The target is a bacterial cytoplasmic protein, or possibly one domain of it.

Target sequence: MFDKRDLVRLANMKMPFGKYSGRVLIDLPEPYLLWFAKQGFPDGELGRLLALTLEMKIEGLEEVIRPLKGFSLDAQA

Starting antibody Fv, numbered sequentially along its heavy (H:) and light (L:) chains: VH: QVQLVQSGAEVKKPGASVKVSCKAFGYTFTDYVIHWVRQAPGQGLEWVGWINPEFDDTNYAQKFQGRVTMTRDTSISTAYMELSRLRSDDTAVYYCARGTPYFGGLDIWGQGTMVTVSS VL: DIQMTQSPSSVSASVGDRVTIACRASESIGKFLNWYQQRPGKAPQLLIYAASNLQSGVPSRFSGSGSGTDFTLTINSLQPEDFATYYCQQFGSLPWTFGGGTKLEIK

The two are predicted to dock like this:
Amino acid sequence: MFDKRDLVRLANMKMPFGKYSGRVLIDLPEPYLLWFAKQGFPDGELGRLLALTLEMKIEGLEEVIRPLKGFSLDAQA
Amino acid sequence: QVQLVQSGAEVKKPGASVKVSCKAFGYTFTDYVIHWVRQAPGQGLEWVGWINPEFDDTNYAQKFQGRVTMTRDTSISTAYMELSRLRSDDTAVYYCARGTPYFGGLDIWGQGTMVTVSS
Amino acid sequence: DIQMTQSPSSVSASVGDRVTIACRASESIGKFLNWYQQRPGKAPQLLIYAASNLQSGVPSRFSGSGSGTDFTLTINSLQPEDFATYYCQQFGSLPWTFGGGTKLEIK
């Protein structure tokens, strides 16, 4: 089950390192995410969200996420 | 061989601007993010920001927002950092460094460029 | 911003000693931590990435450990070339931040 707050994070959180630094997570290329899946996702929230990002791409659900670009969790609680 | 070669030392007055270059050799320039890190004399390391040369995307530490501009010229594999409205506490060695594709490591560093701001 | 606190700020040791340097993050960064070595007058060099992985070309006497907020760099059997300043750096959140450094001096 997907937490809707996580879906907002996928659309707005920026990759903090690597080749795609500064890209929102949902815009990371699937092959890049598959590399992490093979090597093991990092521990913590970023790793969890990278795994969720890959899952959304595999399930064909990116179009659910893209409209959430620009939403803020901090302003809305 | 993989290396980053920076432009030479600069002496500037307060209020001026400085532009430092960082030329990449021995690897595909657009495959790696270029970071800028500075070090004031006798002090630690401070992250200034990055540029992704493939997409011309940048991210700056808040402290430098509005004063720093990072650019690149992919035809000559060169990144640039320009810092404006210089003040004496901008005196530092400015490094460029290459970020690895999958981890946040800075695996190749330029030799550093000393920027001195004095009246 | 995530603050990175290194301790000690300096340490004196002899060749052959085992040295441990600590780094603490103000909030959890998972394993998103790197260690750098900076010899006097030189650029930093990547030593350990993602908390525990040895960068290519780094001697096996260096090791890193930790996760979350507490991390250590260990040097087993200190060599003369290891007298330098060591920095930790987090990459789990923007902006990237460095620890204040630990200067390793010969006793």
């Amino acid at each position: 089950m997907f937490d809707k707050r996580d879906l907002v994070r996928l659309a707005n959180m920026k990759m903090p390192f690597g080749k795609y630094s500064g890209r929102v997570l949902i815009d990371l290329p699937e092959p890049y995410l598959l590399w992490f899946a093979k090597q093991g996702f990092p521990d913590g929230e970023l790793g969890r969200l990278l795994a969720l990002t890959l899952e959304m791409k595999i399930e064909g659900l990116e179009e659910v996420i893209r409209p959430l670009k620009g939403f803020s969790l901090d302003a809305q609680a | 061989q993989v290396q980053l070669v920076q432009s030479g030392a600069e002496v500037k007055k307060p209020g001026a601007s400085v532009k430092v270059s960082c030329k990449a050799f021995g690897y595909t320039f657009t495959d790696y993010v270029i970071h800028w890190v500075r070090q004031a004399p006798g002090q630690g390391l401070e992250w200034v920001g990055w540029i992704n040369p493939e997409f011309d995307d940048t991210n700056y530490a808040q402290k430098f927002q509005g004063r720093v501009t990072m650019t690149r010229d992919t035809s000559i594999s060169t990144a640039y950092m320009e810092l404006s409205r210089l003040r004496s506490d901008d005196t530092a060695v400015y490094y460029c460094a290459r970020g690895t594709p999958y981890f946040g490591g800075l695996d190749i560093w330029g030799q550093g460029t000393m920027v001195t701001v004095s009246s | 911003d995530i603050q990175m606190t290194q301790s000690p700020s300096s340490v004196s040791a002899s060749v052959g000693d085992r040295v441990t340097i600590a780094c603490r993050a103000s909030e959890s960064i998972g394993k998103f931590l790197n260690w750098y070595q900076q010899r006097p007058g030189k650029a930093p060099q990547l030593l350990i990435y993602a908390a525990s992985n040895l960068q290519s070309g780094v001697p096996s006497r260096f090791s890193g450990s930790g996760s979350g907020t507490d991390f250590t760099l260990t040097i087993n059997s200190l060599q003369p070339e290891d007298f330098a300043t060591y920095y930790c750096q987090q990459f789990g959140s923007l902006p990237w931040t460095f620890g204040g450094g630990t200067k390793l001096e010969i006793k």

All structures and effects described here are a model's predictions, unverified by experiment.

## Mutant 1

Is the mutant with H:Phe103 to Tyr and L:Phe91 to Tyr better, worse or tied with the starting design?

Better, by prediction, so it becomes the reference on which further swaps are made and judged. The rings keep their partners, target Trp35 and Phe17 respectively (target residues carry no prefix). Elsewhere, Lys19 gains a hydrogen bond from the H:Thr30 backbone and a salt bridge with H:Glu54, so the added hydroxyls may help indirectly, by adjusting how the antibody sits.

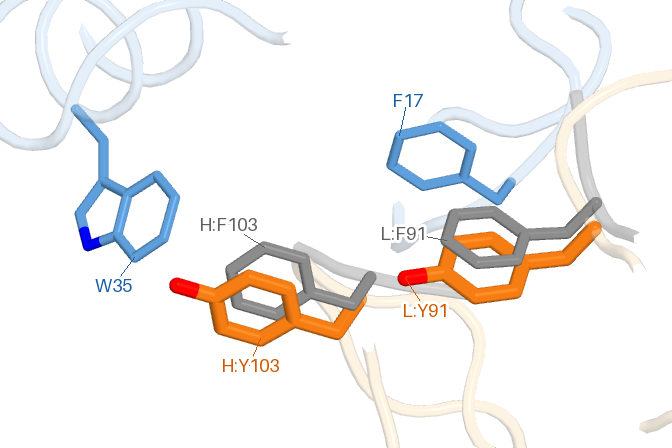
H:Phe103 to Tyr and L:Phe91 to Tyr near Trp35 and Phe17, with old side chains gray, new ones orange and target residues blue. Each close-up shows one of several predicted models, with close polar atoms joined by dashes; the discussion ignores those that don't recur across predictions.

## Mutant 2

What happens to binding with H:Pro101 to Tyr and L:Asn53 to Thr?

It is predicted to go up, and both swaps join the reference. H:Tyr101, in CDR-H3, keeps proline's backbone hydrogen bonds to Lys19 and Tyr32 and now also packs against both residues. Neither residue at L:53 makes lasting contact, so the new ring is the likelier contributor, though it is not tested alone.

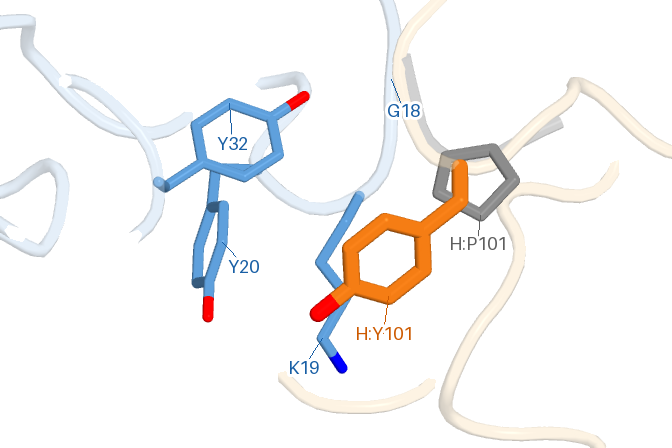
H:Pro101 to Tyr beside Lys19 and Tyr32.

## Mutant 3

Do H:Tyr101 to Gln and L:Tyr91 to Leu make a weaker binder?

Yes, far weaker in the model, and the reference stands. Glutamine retains the backbone bonds but stops packing against Tyr32, while leucine still meets Phe17. Lys19 also loses its bonds to H:Thr30 and H:Glu54. Either lost ring could matter on this aromatic surface.

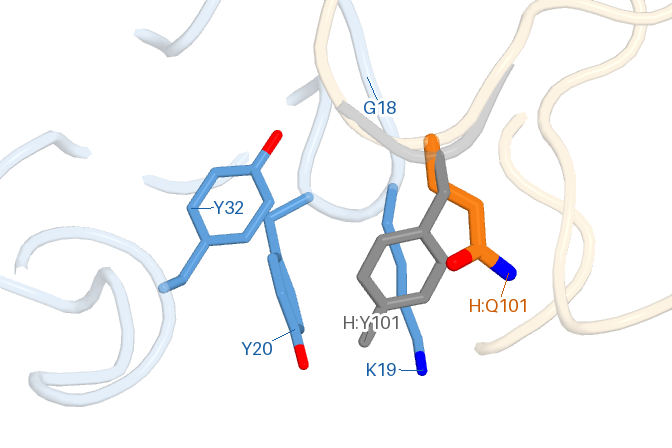
H:Tyr101 to Gln beside Lys19 and Tyr32.

## Mutant 4

Would H:Phe55 to Trp with H:Thr100 to Val improve, impair or maintain binding?

The pair is expected to roughly maintain it, and is not kept. Tryptophan preserves the CDR-H2 packing against Tyr20 and Arg23 and also reaches Lys19, with no evident benefit. Valine, like the similarly shaped threonine, only grazes Gly18 and Lys19.

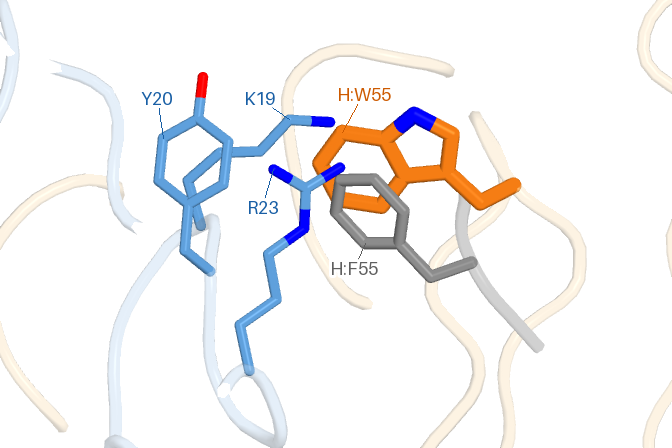
H:Phe55 to Trp with Lys19, Tyr20 and Arg23.

## Mutant 5

Does H:Tyr101 to Leu with H:Tyr102 to Met come out better, worse or tied?

Far worse, as computed, so both tyrosines stay. Leucine keeps the backbone bonds but gives up packing against Tyr32. Methionine holds Tyr32 and Trp35 but misses Phe36. H:Thr30 also lets go of Lys19, and H:Tyr103 of Trp35. Flexible hydrophobic side chains seem poor substitutes for flat rings along this aromatic helix.

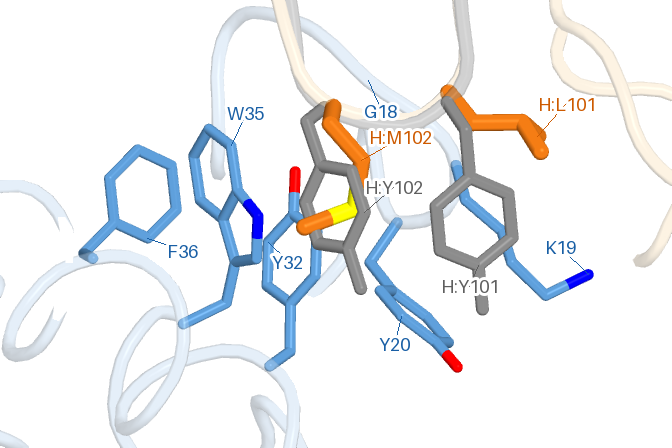
H:Tyr101 to Leu and H:Tyr102 to Met with Lys19, Tyr32, Trp35 and Phe36.

## Mutant 6

How does binding respond to H:Tyr101 to His and L:Ser93 to Thr?

Predicted binding goes down, and the reference is unchanged. Histidine keeps the backbone bonds and Lys19 contact, but its smaller ring no longer rests against Tyr32, and the H:Thr30 bond disappears. L:93 only brushes Pro16 either way, which suggests that H:101 is the more important swap.

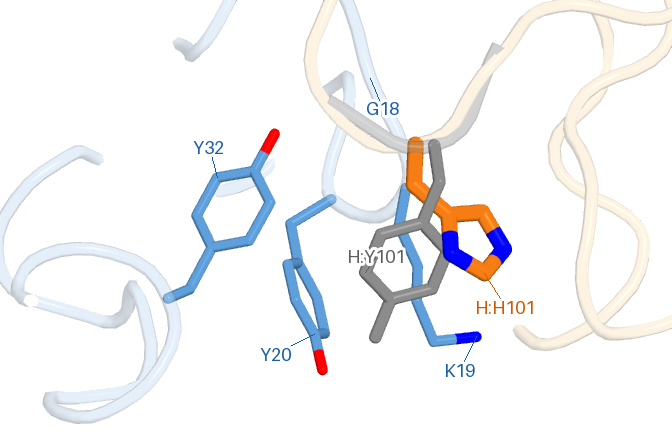
H:Tyr101 to His beside Lys19 and Tyr32.

## Mutant 7

Is the binder weaker after H:Asp31 to Asn, H:Phe55 to Tyr and H:Asp57 to Tyr?

Yes, it is predicted to be much weaker, and no swap is kept. H:Asn31 touches Lys19 without the former salt bridge, and H:Tyr57 trades a salt bridge with Arg23 for contact with Gly22. H:Tyr55 keeps its packing and adds a hydrogen bond to Arg23, apparently too little to replace the charge pairing with this basic loop.

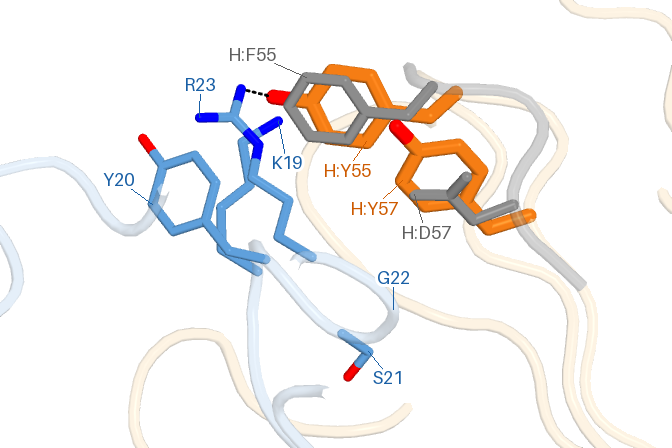
H:Phe55 to Tyr and H:Asp57 to Tyr near Tyr20, Gly22 and Arg23.

## Mutant 8

Do H:Asp57 to Glu, L:Leu94 to Ser and L:Trp96 to Arg improve, impair or maintain binding?

They improve it in the model, and all three enter the reference. The longer glutamate preserves the Arg23 salt bridge. In CDR-L3, serine gives up leucine's contact with Pro16. Arginine only skims Pro16 and Phe17, whereas tryptophan bonds to the Pro16 backbone and packs against Phe17. These contacts do not explain the gain.

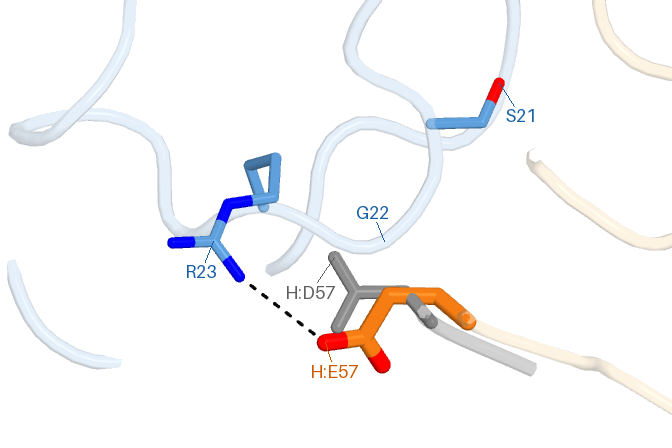
H:Asp57 to Glu near Ser21, Gly22 and Arg23.

## Mutant 9

Is H:Asp31 to Glu with H:Gly104 to Pro better, worse or a tie?

The prediction is far worse, and both are dropped. Glutamate loses the Lys19 salt bridge despite keeping the charge. Proline presses more closely on Phe17, and L:Arg96 gains a bond to the Pro16 backbone, but L:Phe32 leaves Phe17 and Pro42, and H:Asn52 loses its Ser21 bond. The acid may be too long, or proline may distort CDR-H3.

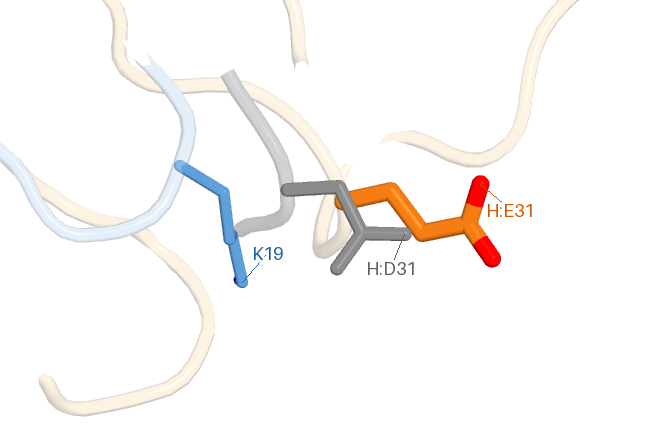
H:Asp31 to Glu beside Lys19.

## Mutant 10

What becomes of binding with H:Tyr102 to Asp and L:Gly30 to Phe?

It is expected to fall sharply, so the reference stays. The model cannot place this mutant reliably, leaving its contacts unknown. Aspartate plausibly fits badly where tyrosine lies against Tyr32, Trp35 and Phe36. L:Gly30 has no stable target contact, though added bulk there could also interfere.

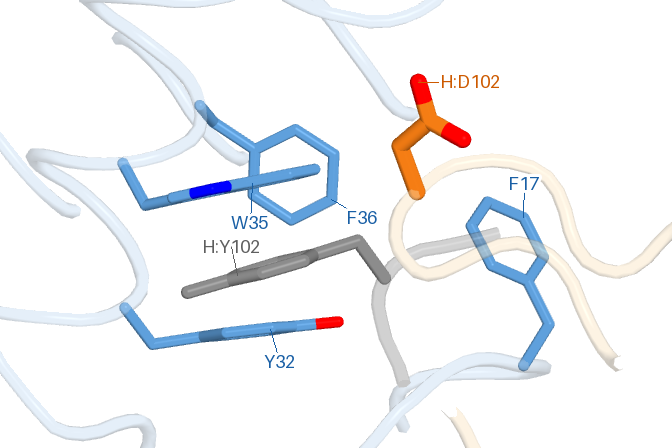
H:Tyr102 to Asp with Tyr32, Trp35 and Phe36.

## Mutant 11

Do H:Asn52 to Phe and H:Tyr101 to Trp weaken the binder?

Yes, greatly, according to the prediction, and neither is retained. No dependable pose emerges. Phenylalanine cannot supply asparagine's hydrogen bonds to the Lys19 and Ser21 backbones, and tryptophan may be too bulky for tyrosine's place against Lys19 and Tyr32.

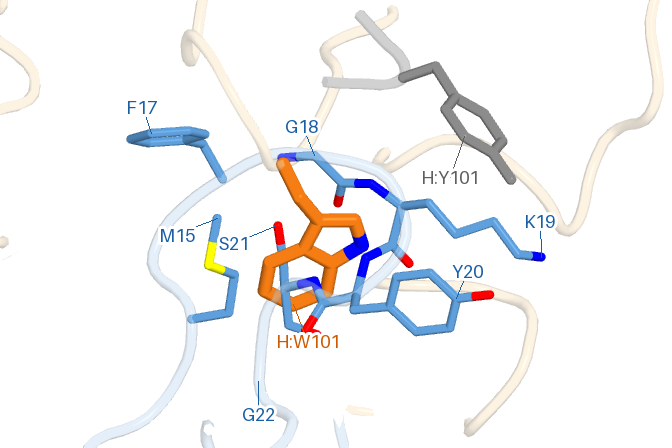
H:Tyr101 to Trp, overlaid on the reference pose, near Phe17, Lys19 and Tyr20.

## Mutant 12

Is binding improved, impaired or maintained by H:Val33 to Ala and H:Tyr102 to Pro?

Modelled binding is severely impaired, and the reference holds. The mutant's placement is uncertain, but proline removes the ring facing Tyr32, Trp35 and Phe36 and constrains the backbone. That probably matters more than shortening H:Val33, which lightly touches Gly18 and Ser21.

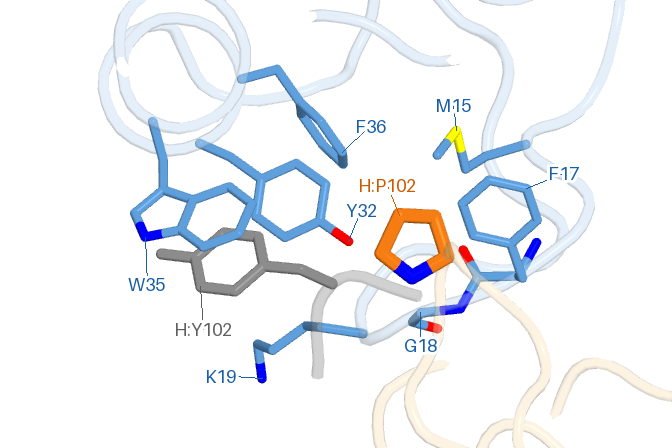
H:Tyr102 to Pro, overlaid on the reference pose, with Tyr32, Trp35 and Phe36.

## Mutant 13

Does H:Asp31 to Glu with H:Tyr102 to Lys rate as better, worse or tied?

Far worse, by prediction, and it is set aside. With no trustworthy pose, reasons are tentative. Lysine would bring a charge to the aromatic patch that tyrosine covers, and the longer acid may again disturb the Lys19 salt bridge.

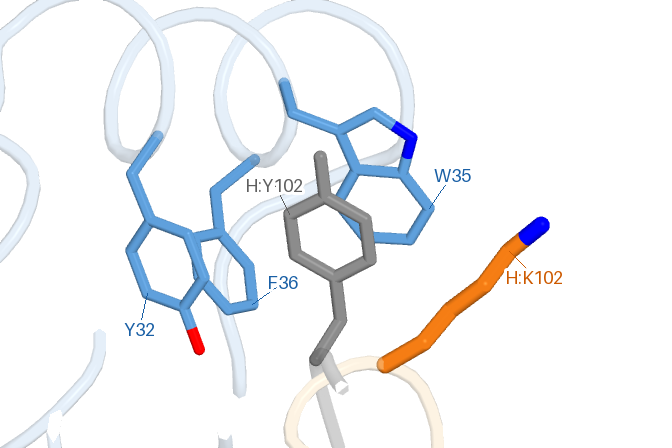
H:Tyr102 to Lys, overlaid on the reference pose, with Tyr32, Trp35 and Phe36.

## Mutant 14

Where does binding go with H:Tyr103 to Ile and L:Phe32 to Glu?

Steeply down in the model, which finds no convincing arrangement, so both rings stay. In the reference, H:Tyr103 rests on Trp35, and L:Phe32 on Phe17 and Pro42. Branched isoleucine offers no flat face, and glutamate would probably be costly to bury against nonpolar partners.

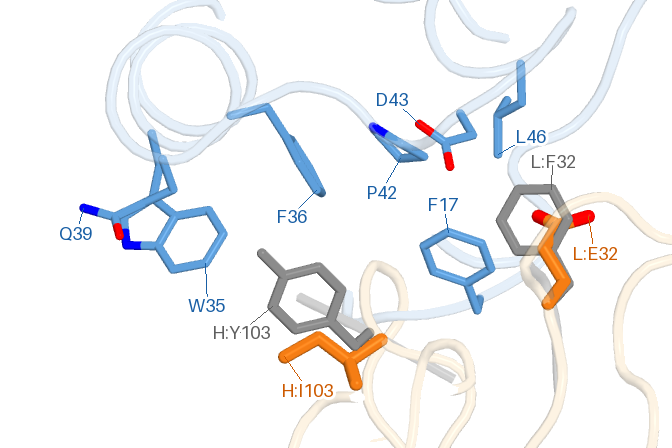
L:Phe32 to Glu and H:Tyr103 to Ile, overlaid on the reference pose, with Phe17, Trp35 and Pro42.

## Mutant 15

Does pairing L:Lys31 to His with L:Arg96 to Leu give a weaker binder?

Yes, a far weaker one is predicted, and the reference remains. Lysine lies against Asp43, whereas histidine only grazes Asp43 and Phe41. Leucine loses even arginine's faint contact with Pro16 and Phe17. Removing a positive charge near Asp43 may hurt, but these modest contact changes hardly explain so large a drop.

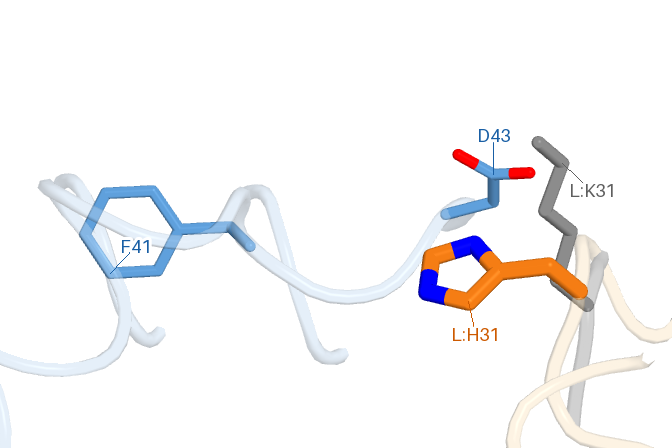
L:Lys31 to His near Phe41 and Asp43, with the reference overlaid on the mutant's pose.

## Mutant 16

Will H:Thr30 to Arg and H:Phe55 to Lys improve, impair or maintain binding?

They are expected to impair it badly, and are discarded. The new contacts cannot be assigned with confidence. In the reference, the H:Thr30 backbone bonds to Lys19, and H:Phe55 covers Tyr20 and Arg23. The swaps remove that ring and add positive charges beside a basic loop, where repulsion is plausible.

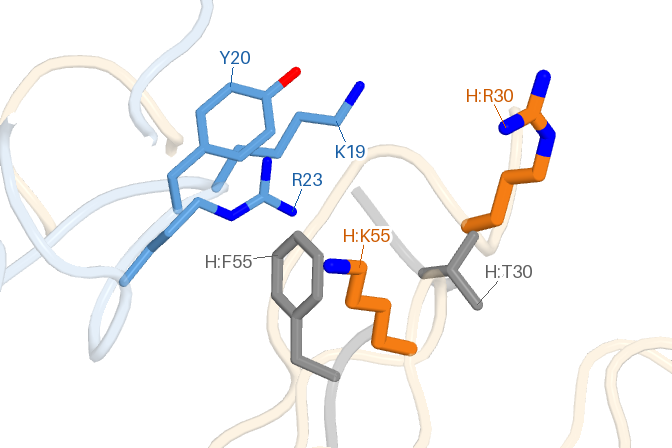
H:Phe55 to Lys and H:Thr30 to Arg with Lys19, Tyr20 and Arg23.

## Mutant 17

Are H:Asn52 to Ala, H:Tyr101 to Asp and H:Tyr102 to Asp together better, worse or a tie?

Far worse, as computed, with no reliable pose, and none carries forward. Alanine cannot make asparagine's bonds to the target loop's backbone. The aspartates replace the rings that meet Lys19, Tyr32, Trp35 and Phe36 with short, charged groups that presumably prefer water.

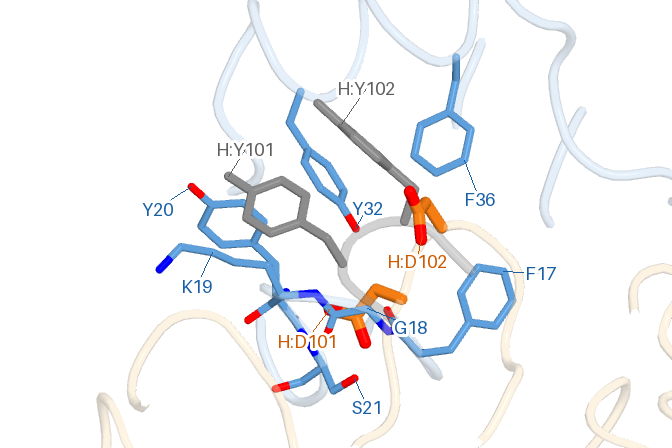
H:Tyr101 to Asp and H:Tyr102 to Asp, overlaid on the reference pose, with Lys19, Tyr32 and Phe36.

## Mutant 18

What do H:Phe55 to Tyr and H:Tyr102 to His do to binding?

They lower it in the prediction, so the reference is kept. Both new rings retain their packing partners, but H:Glu57 loses its salt bridge with Arg23. That loss may account for the decline, as may histidine's smaller, more polar face against the helix.

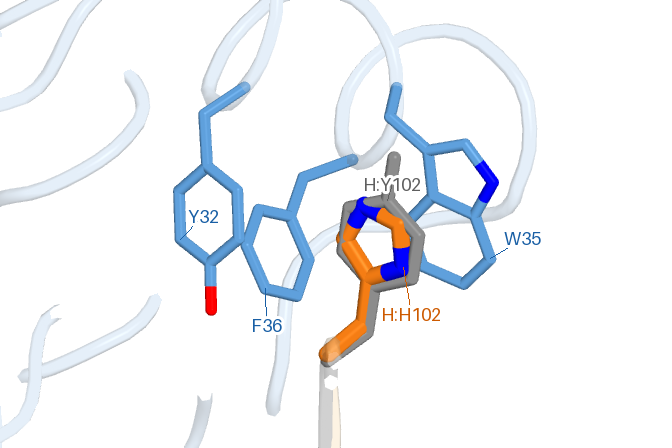
H:Tyr102 to His with Tyr32, Trp35 and Phe36.

## The resulting design

Which design comes out best?

Mutant 8, which is predicted to bind far better than the start and has a confidently modelled interface. It carries H:Asp57 to Glu, H:Pro101 to Tyr, H:Phe103 to Tyr, L:Asn53 to Thr, L:Phe91 to Tyr, L:Leu94 to Ser and L:Trp96 to Arg.

Final sequences: VH: QVQLVQSGAEVKKPGASVKVSCKAFGYTFTDYVIHWVRQAPGQGLEWVGWINPEFDETNYAQKFQGRVTMTRDTSISTAYMELSRLRSDDTAVYYCARGTYYYGGLDIWGQGTMVTVSS VL: DIQMTQSPSSVSASVGDRVTIACRASESIGKFLNWYQQRPGKAPQLLIYAASTLQSGVPSRFSGSGSGTDFTLTINSLQPEDFATYYCQQYGSSPRTFGGGTKLEIK

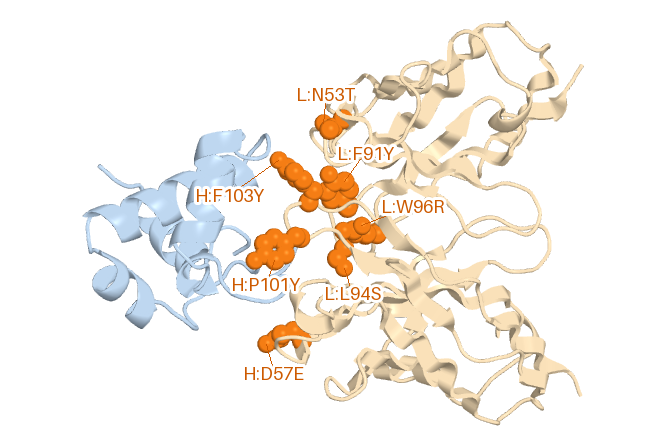
The final complex, with the target pale blue, the binder pale orange and side chains that differ from the start as orange spheres.

What does this target want from a binder?

The predictions favor aromatic rings against its aromatic surface: H:Tyr101 on Lys19 and Tyr32, H:Tyr102 on Tyr32, Trp35 and Phe36, H:Tyr103 on Trp35, and L:Phe32 and L:Tyr91 on Phe17.

Around the basic loop they favor acids, with H:Asp31 and H:Glu54 pairing with Lys19, and an acid at H:57 with Arg23. They also favor H:Asn52 for bonding to that loop's backbone, phenylalanine or tryptophan at H:55, and possibly a positive L:31 beside Asp43.

They argue against charged or nonaromatic replacements for the CDR-H3 tyrosines, histidine at H:101 or H:102, neutralizing or lengthening H:Asp31, and adding positive charge near Lys19 and Arg23. Because every mutant combines swaps, each single-position preference remains an inference.